# Fitting a minibinder to an Adhaeribacter DUF5329 protein

This site on a DUF5329 domain-containing protein from Adhaeribacter posed a mixed chemical problem. A 66-residue helical minibinder had to cover aromatic and aliphatic side chains while also accommodating basic residues and a serine-rich loop, polar groups that are costly to bury without partners. All structures and binding outcomes described here were computed rather than measured.

Target sequence: MHKLFTFTFALLLTGWSQQVMAQQGKTGGIKPATVSARKLTEDQKIEHLINYIRGLEGATFIRNGSEYSAKAAAEHLELKRKNAGSRIKTARQFIDNLASESSMSGKKYQIRMKEGKTYFSRELLLKELERIEK

Starting binder: MRRLTREELAREFRQIMGIMLTDLIFDNYLGPGDPGFAEAVARLSREDYERVYREAMRRFYREVLA

In the starting model, the binder's first helix made most of the contacts, touching both the target's greasy F9, L12 and W16 and its polar K80, S102 and S103. The second helix met target V20 and M21, and the third reached F5, F9, R87 and M104. Each mutant was made from, and compared with, the best design so far, called the template. Mutations always refer to the binder.

## 1. M17V, E63K and V64N

Binder M17 lay against target F9 and L12, while E63 formed a salt bridge with target R87, which V64 grazed. With these mutations, the predicted hold on the target was looser. V17 and N64 had no stable contacts, and K63 sat near R87. Lost packing and charge repulsion were both plausible causes.

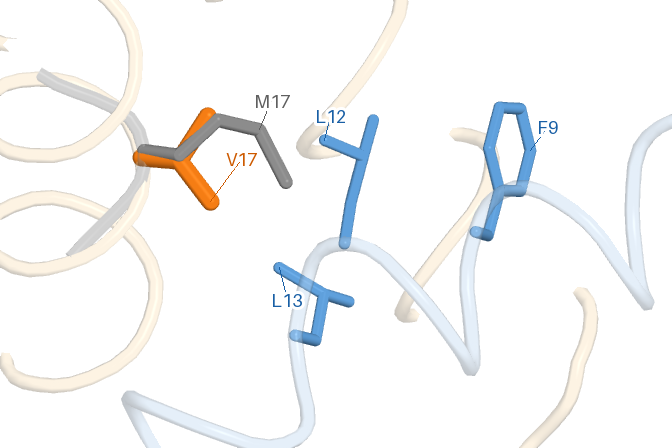
M17V beside target F9, L12 and L13, with the old side chain gray, the new one orange and target residues blue. Throughout, dashed lines are the polar contacts of just the one model drawn; the text follows the consensus of the predictions, so the two can differ.

## 2. I19L, L21F and L44R

Binder I19 touched target A84 and L98, and both L21 and L44 leaned on target W16. The mutations weakened predicted affinity. The binder shifted, L19 exchanged A84 for target K80, and neither F21 nor R44 kept a partner. Uncovering the W16 indole may have contributed, though no single mutation could be blamed.

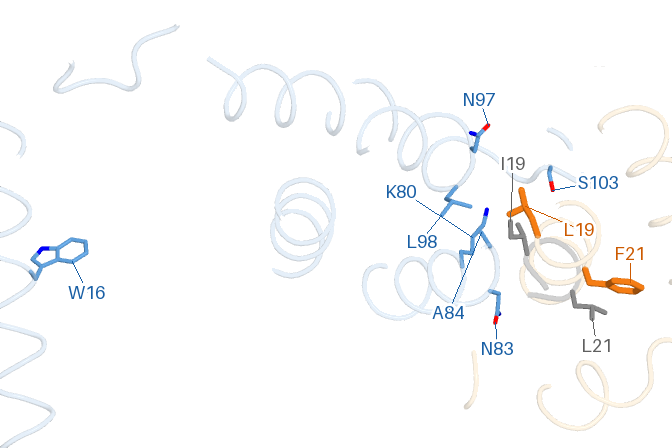
I19L and L21F with target W16, K80, A84 and L98.

## 3. M20L, L24Y and P35E

Binder M20 rested on target S103 and M104, L24 brushed M104, and loop residue P35 had no lasting contact. The modelled complex was about as tight as the template's. L20 kept methionine's partners, Y24 settled against M104, and E35 stayed free. One nonpolar covering of this target loop apparently served as well as another.

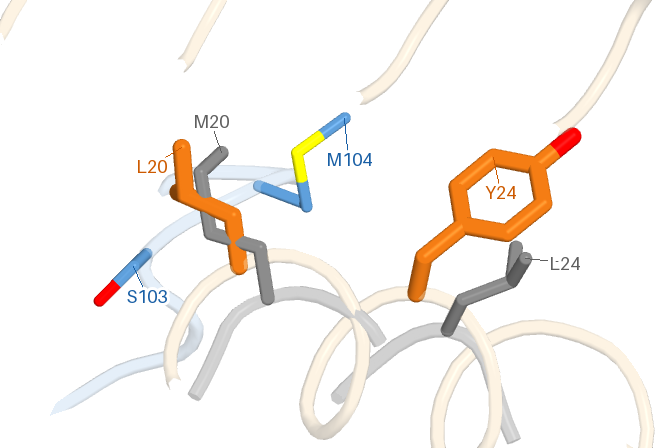
M20L and L24Y beside target S103 and M104.

## 4. M20P

Here proline replaced the first-helix methionine that contacted target S103 and M104. After this mutation, the binder showed a large loss in predicted affinity, and it could not be placed reliably on the target. Proline lacks the amide hydrogen needed within a helix, so it probably distorted the main binding element.

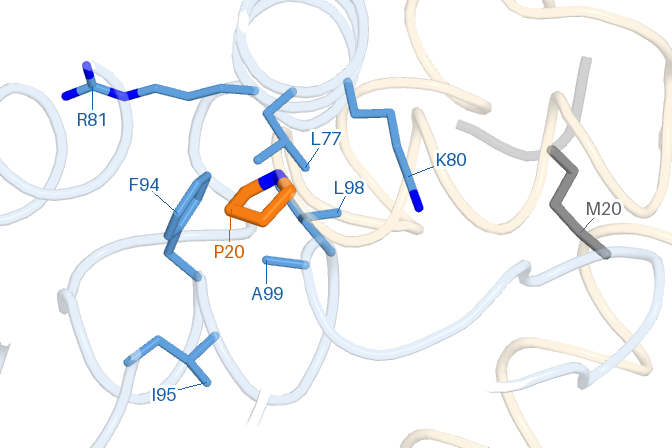
M20P laid onto the template's pose, with target residues including K80, F94 and L98.

## 5. R59Y

In the third helix, binder R59 sat near the like charge of target R87. The tyrosine mutant was predicted to bind much like the template. Y59 hydrogen-bonded to R87, but the salt bridge from binder E63 disappeared, so the gain and loss may have cancelled.

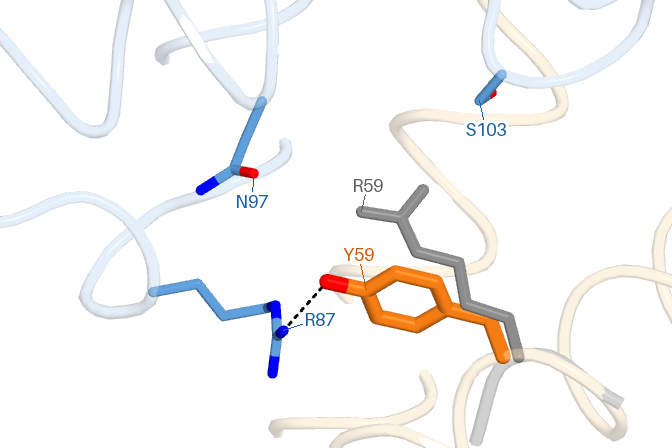
R59Y with target R87, N97 and S103.

## 6. M20L

Leucine alone now replaced binder M20, the neighbour of target S103 and M104. The computed hold was neither appreciably tighter nor looser. L20 retained both partners, suggesting that a helix-friendly side chain of similar bulk could stand in for methionine. The starting design remained the template.

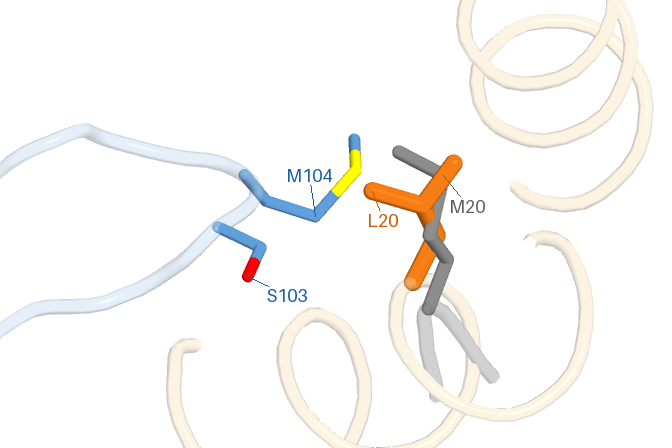
M20L beside target S103 and M104.

## 7. T22V

Binder T22, in the first helix, lay against target L79 and K80 and hydrogen-bonded to N83. Valine improved predicted affinity, and this mutant became the template. V22 gave up the hydrogen bond but kept the packing, while binder F26 and Y29 gained backbone hydrogen bonds to target Y68. Valine is nearly threonine's shape, with a methyl in place of the hydroxyl. It probably suited the leucine and the lysine's aliphatic stem because it cost less to remove from water.

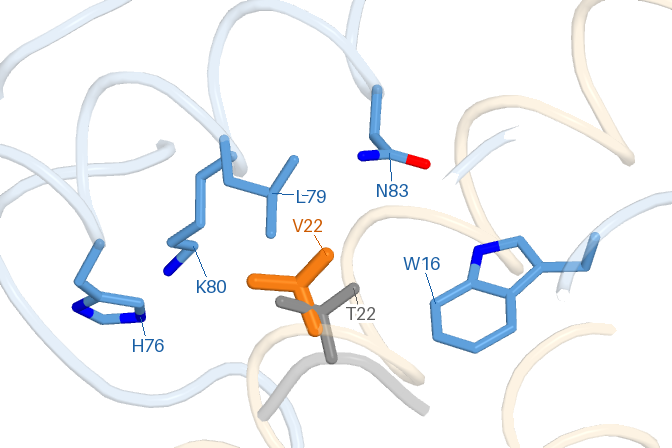
T22V among target W16, H76, L79, K80 and N83.

## 8. Q15K, D34K and E55Q

Binder Q15 touched target A84, G85 and R87 and hydrogen-bonded to S86, whereas D34 and E55 had no persistent partners. The modelled complex was tighter than the template's, and all three mutations were carried forward. K15 kept glutamine's contacts except G85, K34 remained free, and Q55 joined binder L24 against target M104. A neutral amide may be a better neighbour for methionine than a carboxylate, but the credit could not be divided among the mutations.

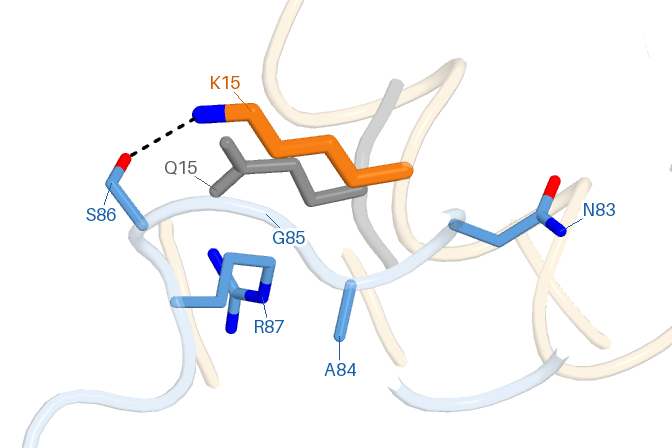
Q15K alongside target N83, A84, G85, S86 and R87.

## 9. M17F, M20V and Y49L

In the new template, M17 touched target L12, M20 covered target S103 and M104, and Y49 skimmed target W16 and S17. After these mutations, the binder showed a loss in predicted affinity. F17 moved to target F9, L49 met target L13, and V20 kept only M104. Valine's short reach and weaker helix preference offered one possible explanation.

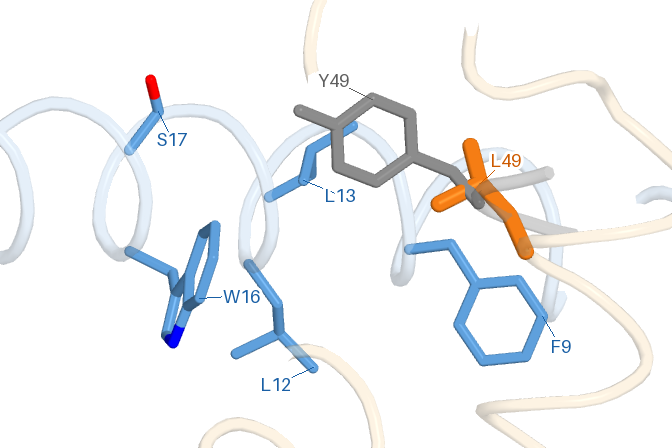
Y49L with target F9, L13, W16 and S17.

## 10. R6P, A10E and D27E

Binder R6 and A10 lacked regular contacts, while D27 engaged target N64 and hydrogen-bonded to S102. The mutant was expected to bind about as well as the template. E27 kept the S102 bond but lost the backbone bond to N64, E10 reached target F7, and P6 stayed unengaged. Binder D23 and L24 lost packing against target M104, perhaps offsetting the additions.

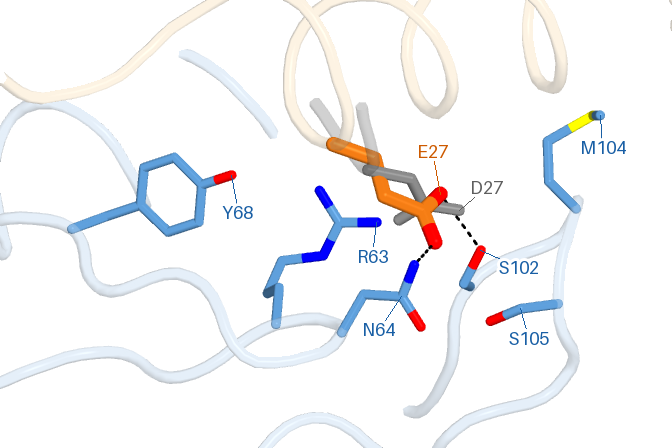
D27E near target R63, N64, S102 and S105.

## 11. Q55K

Binder Q55 lay against target M104. Changing it to lysine left the predicted hold essentially unchanged. K55 touched the same methionine, which suggested that this contact depended on the methylene stem common to both side chains.

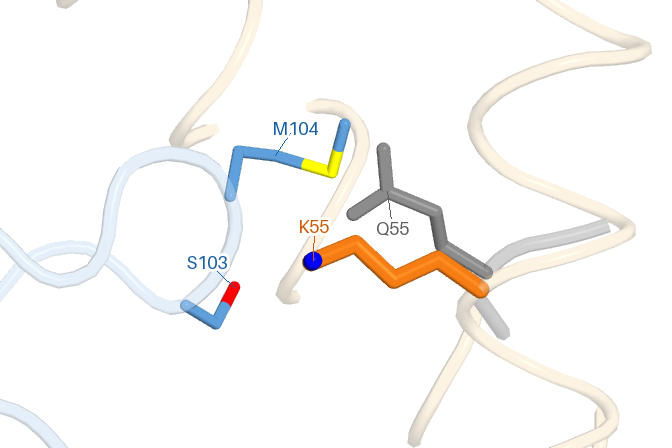
Q55K beside target S103 and M104.

## 12. R6P, L24F and D27E

Binder R6 had no steady partner, L24 touched target M104, and D27 engaged target N64 and S102. The mutations left computed affinity about where it was. F24 stayed on M104, E27 retained the S102 hydrogen bond, and P6 remained free. Positions 24 and 27 again seemed to accept larger residues of similar chemistry.

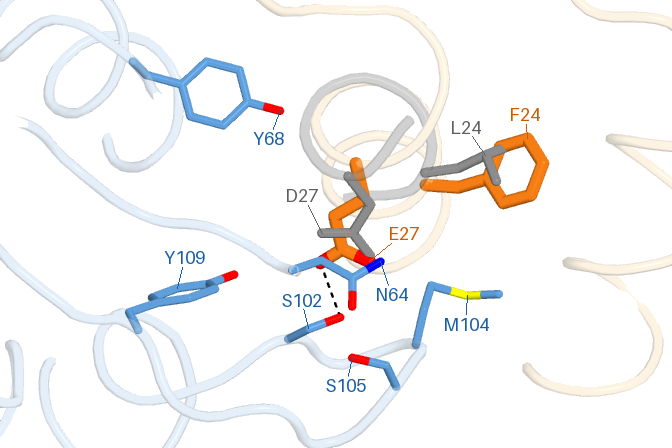
D27E and L24F with target N64, S102 and M104.

## 13. R6P, M17F and M20V

Binder M17 contacted target L12 and M20 contacted target S103 and M104, with R6 outside the interface. The modelled complex was less tight than the template's. F17 stayed on L12, V20 lost S103, and binder I25 and V41 left target W16 and V20, respectively. Mutant 9 shared M17F and M20V, which cast suspicion on that pair without separating them.

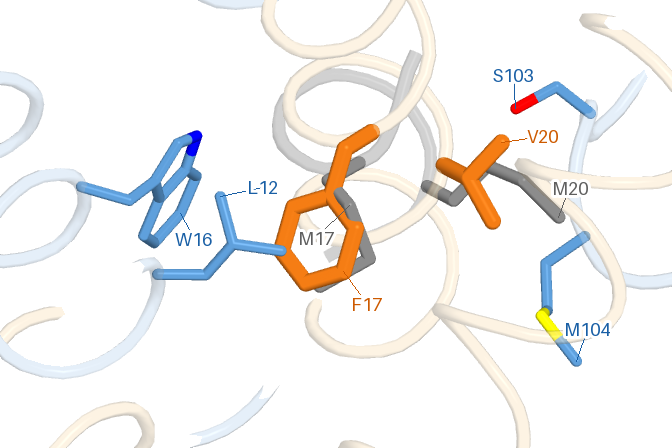
M20V and M17F with target L12, W16, S103 and M104.

## 14. R14A

Binder R14, in the first helix, made no consistent target contact in this template. After truncation to alanine, the binder showed a loss in predicted affinity. A14 merely grazed target L12, and the contacts did not explain the result.

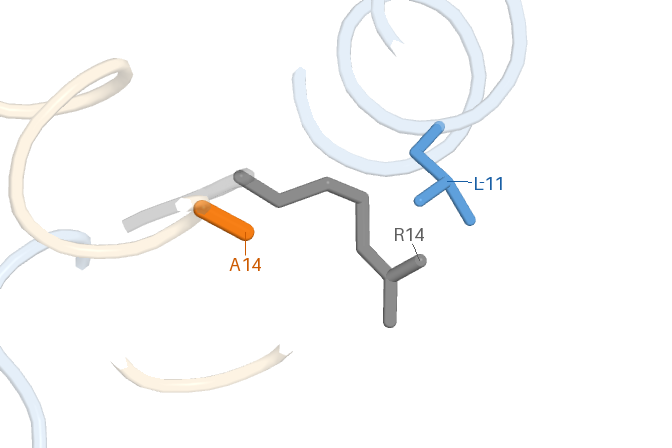
R14A near target L11.

## 15. R6P, A10E and R46E

Of these binder residues, only R46 in the third helix reached the target, brushing F9. The mutant was predicted to bind more loosely. E46 still brushed F9, and P6 and E10 had no partners, but binder I25 and V41 lost their packing on target W16 and V20. Since R6P and A10E had been tolerated in mutant 10, R46E was a reasonable suspect, although its own contacts offered no mechanism.

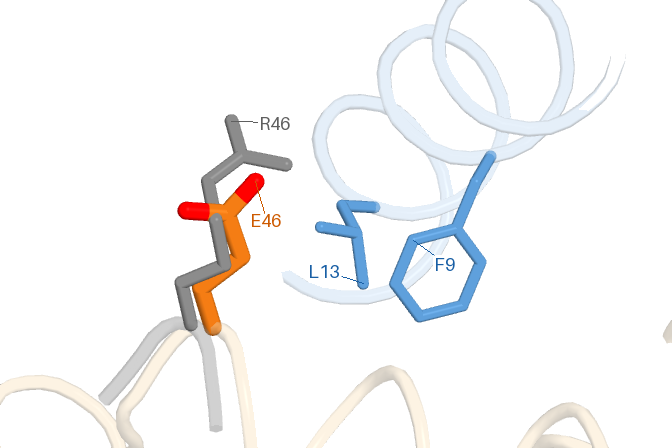
R46E near target F9 and L13.

## 16. G18R

Binder G18 lay in the first helix, just within reach of target W16 and N83. With arginine there, the predicted hold was far looser. R18 contacted target W16, Q19, V20 and N83, hydrogen-bonding to Q19 and N83, while binder I25 and V41 lost W16 and V20. Despite its new contacts, the long, charged side chain probably acted as a wedge where glycine had allowed close approach.

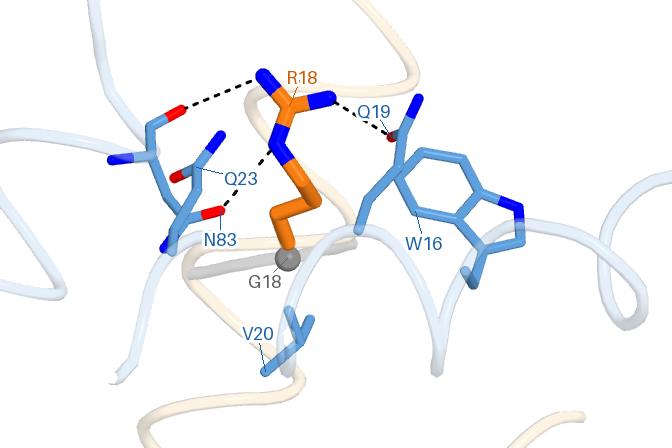
G18R among target W16, Q19, V20 and N83.

## 17. M57Y

Binder M57, in the third helix, had no settled contact with the target. Tyrosine left predicted affinity much as it was. Y57 reached target F5, but this aromatic contact may have been too peripheral to matter.

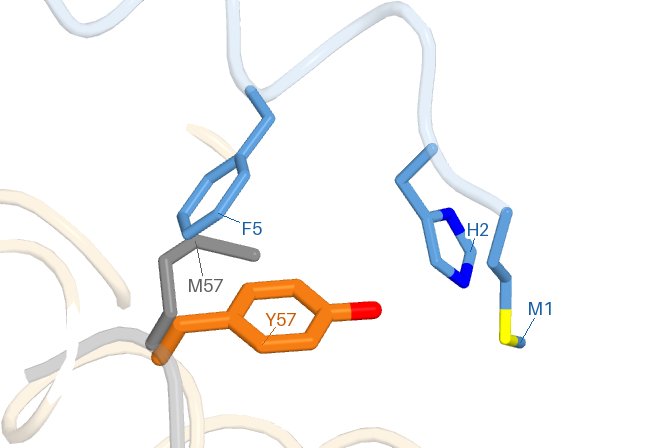
M57Y near target M1, H2 and F5.

## 18. V52F

Binder V52 met target M104 from the third helix. The modelled complex with phenylalanine was far less tight than the template's. F52 still touched M104, but binder K15, M20 and I25 lost their packing on target A84, S103 and W16, respectively. The ring probably needed more room than was available and disturbed the seating of the first helix.

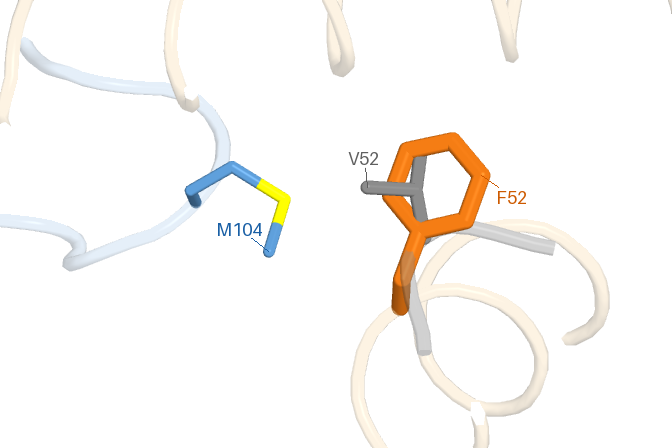
V52F beside target M104.

## What the target wants from a binder

The best design was mutant 8, which carried Q15K, T22V, D34K and E55Q. Its predicted binding was far better than that of the starting design, and its interface was modelled with confidence.

Final binder: MRRLTREELAREFRKIMGIMLVDLIFDNYLGPGKPGFAEAVARLSREDYERVYRQAMRRFYREVLA

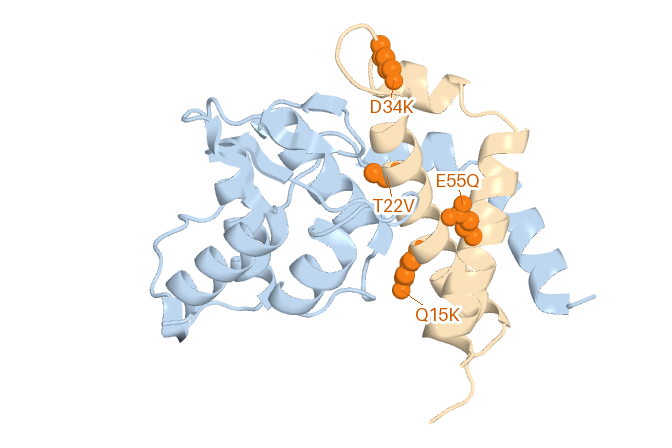
The final complex, with the target pale blue, the binder pale orange and side chains that differ from the start as orange spheres.

The predictions favored a largely nonpolar first helix, with binder M17 on target L12, I19 on A84 and L98, L21 and I25 on W16, and F26 on Y68, H76 and L79. Valine at position 22, against target L79 and K80, was the only gain traced to a single mutation. Binder F37 and V41 extended this surface over target V20 and M21, and Y53 covered target F5 and F9.

Polar groups in the model had specific partners. Binder D23 paired with target K80 and hydrogen-bonded to H76, S103 and Y109. Either acid at binder position 27 reached target S102, K15 bonded to target S86, and E12 and E63 paired with target R87. Around target M104, the predictions accepted methionine or leucine at binder position 20, leucine or an aromatic at 24, and glutamine or lysine at 55, but preferred compact valine to phenylalanine at 52.

The predictions most strongly disfavored proline at 20, arginine in place of glycine at 18, and that phenylalanine at 52. They also argued for keeping R14 and, less directly, against combinations that uncovered target W16, paired M17F with M20V, or reversed the charge at 63. Added contacts alone did not ensure a predicted gain, and several weaker mutants made new ones while losing existing packing on target W16.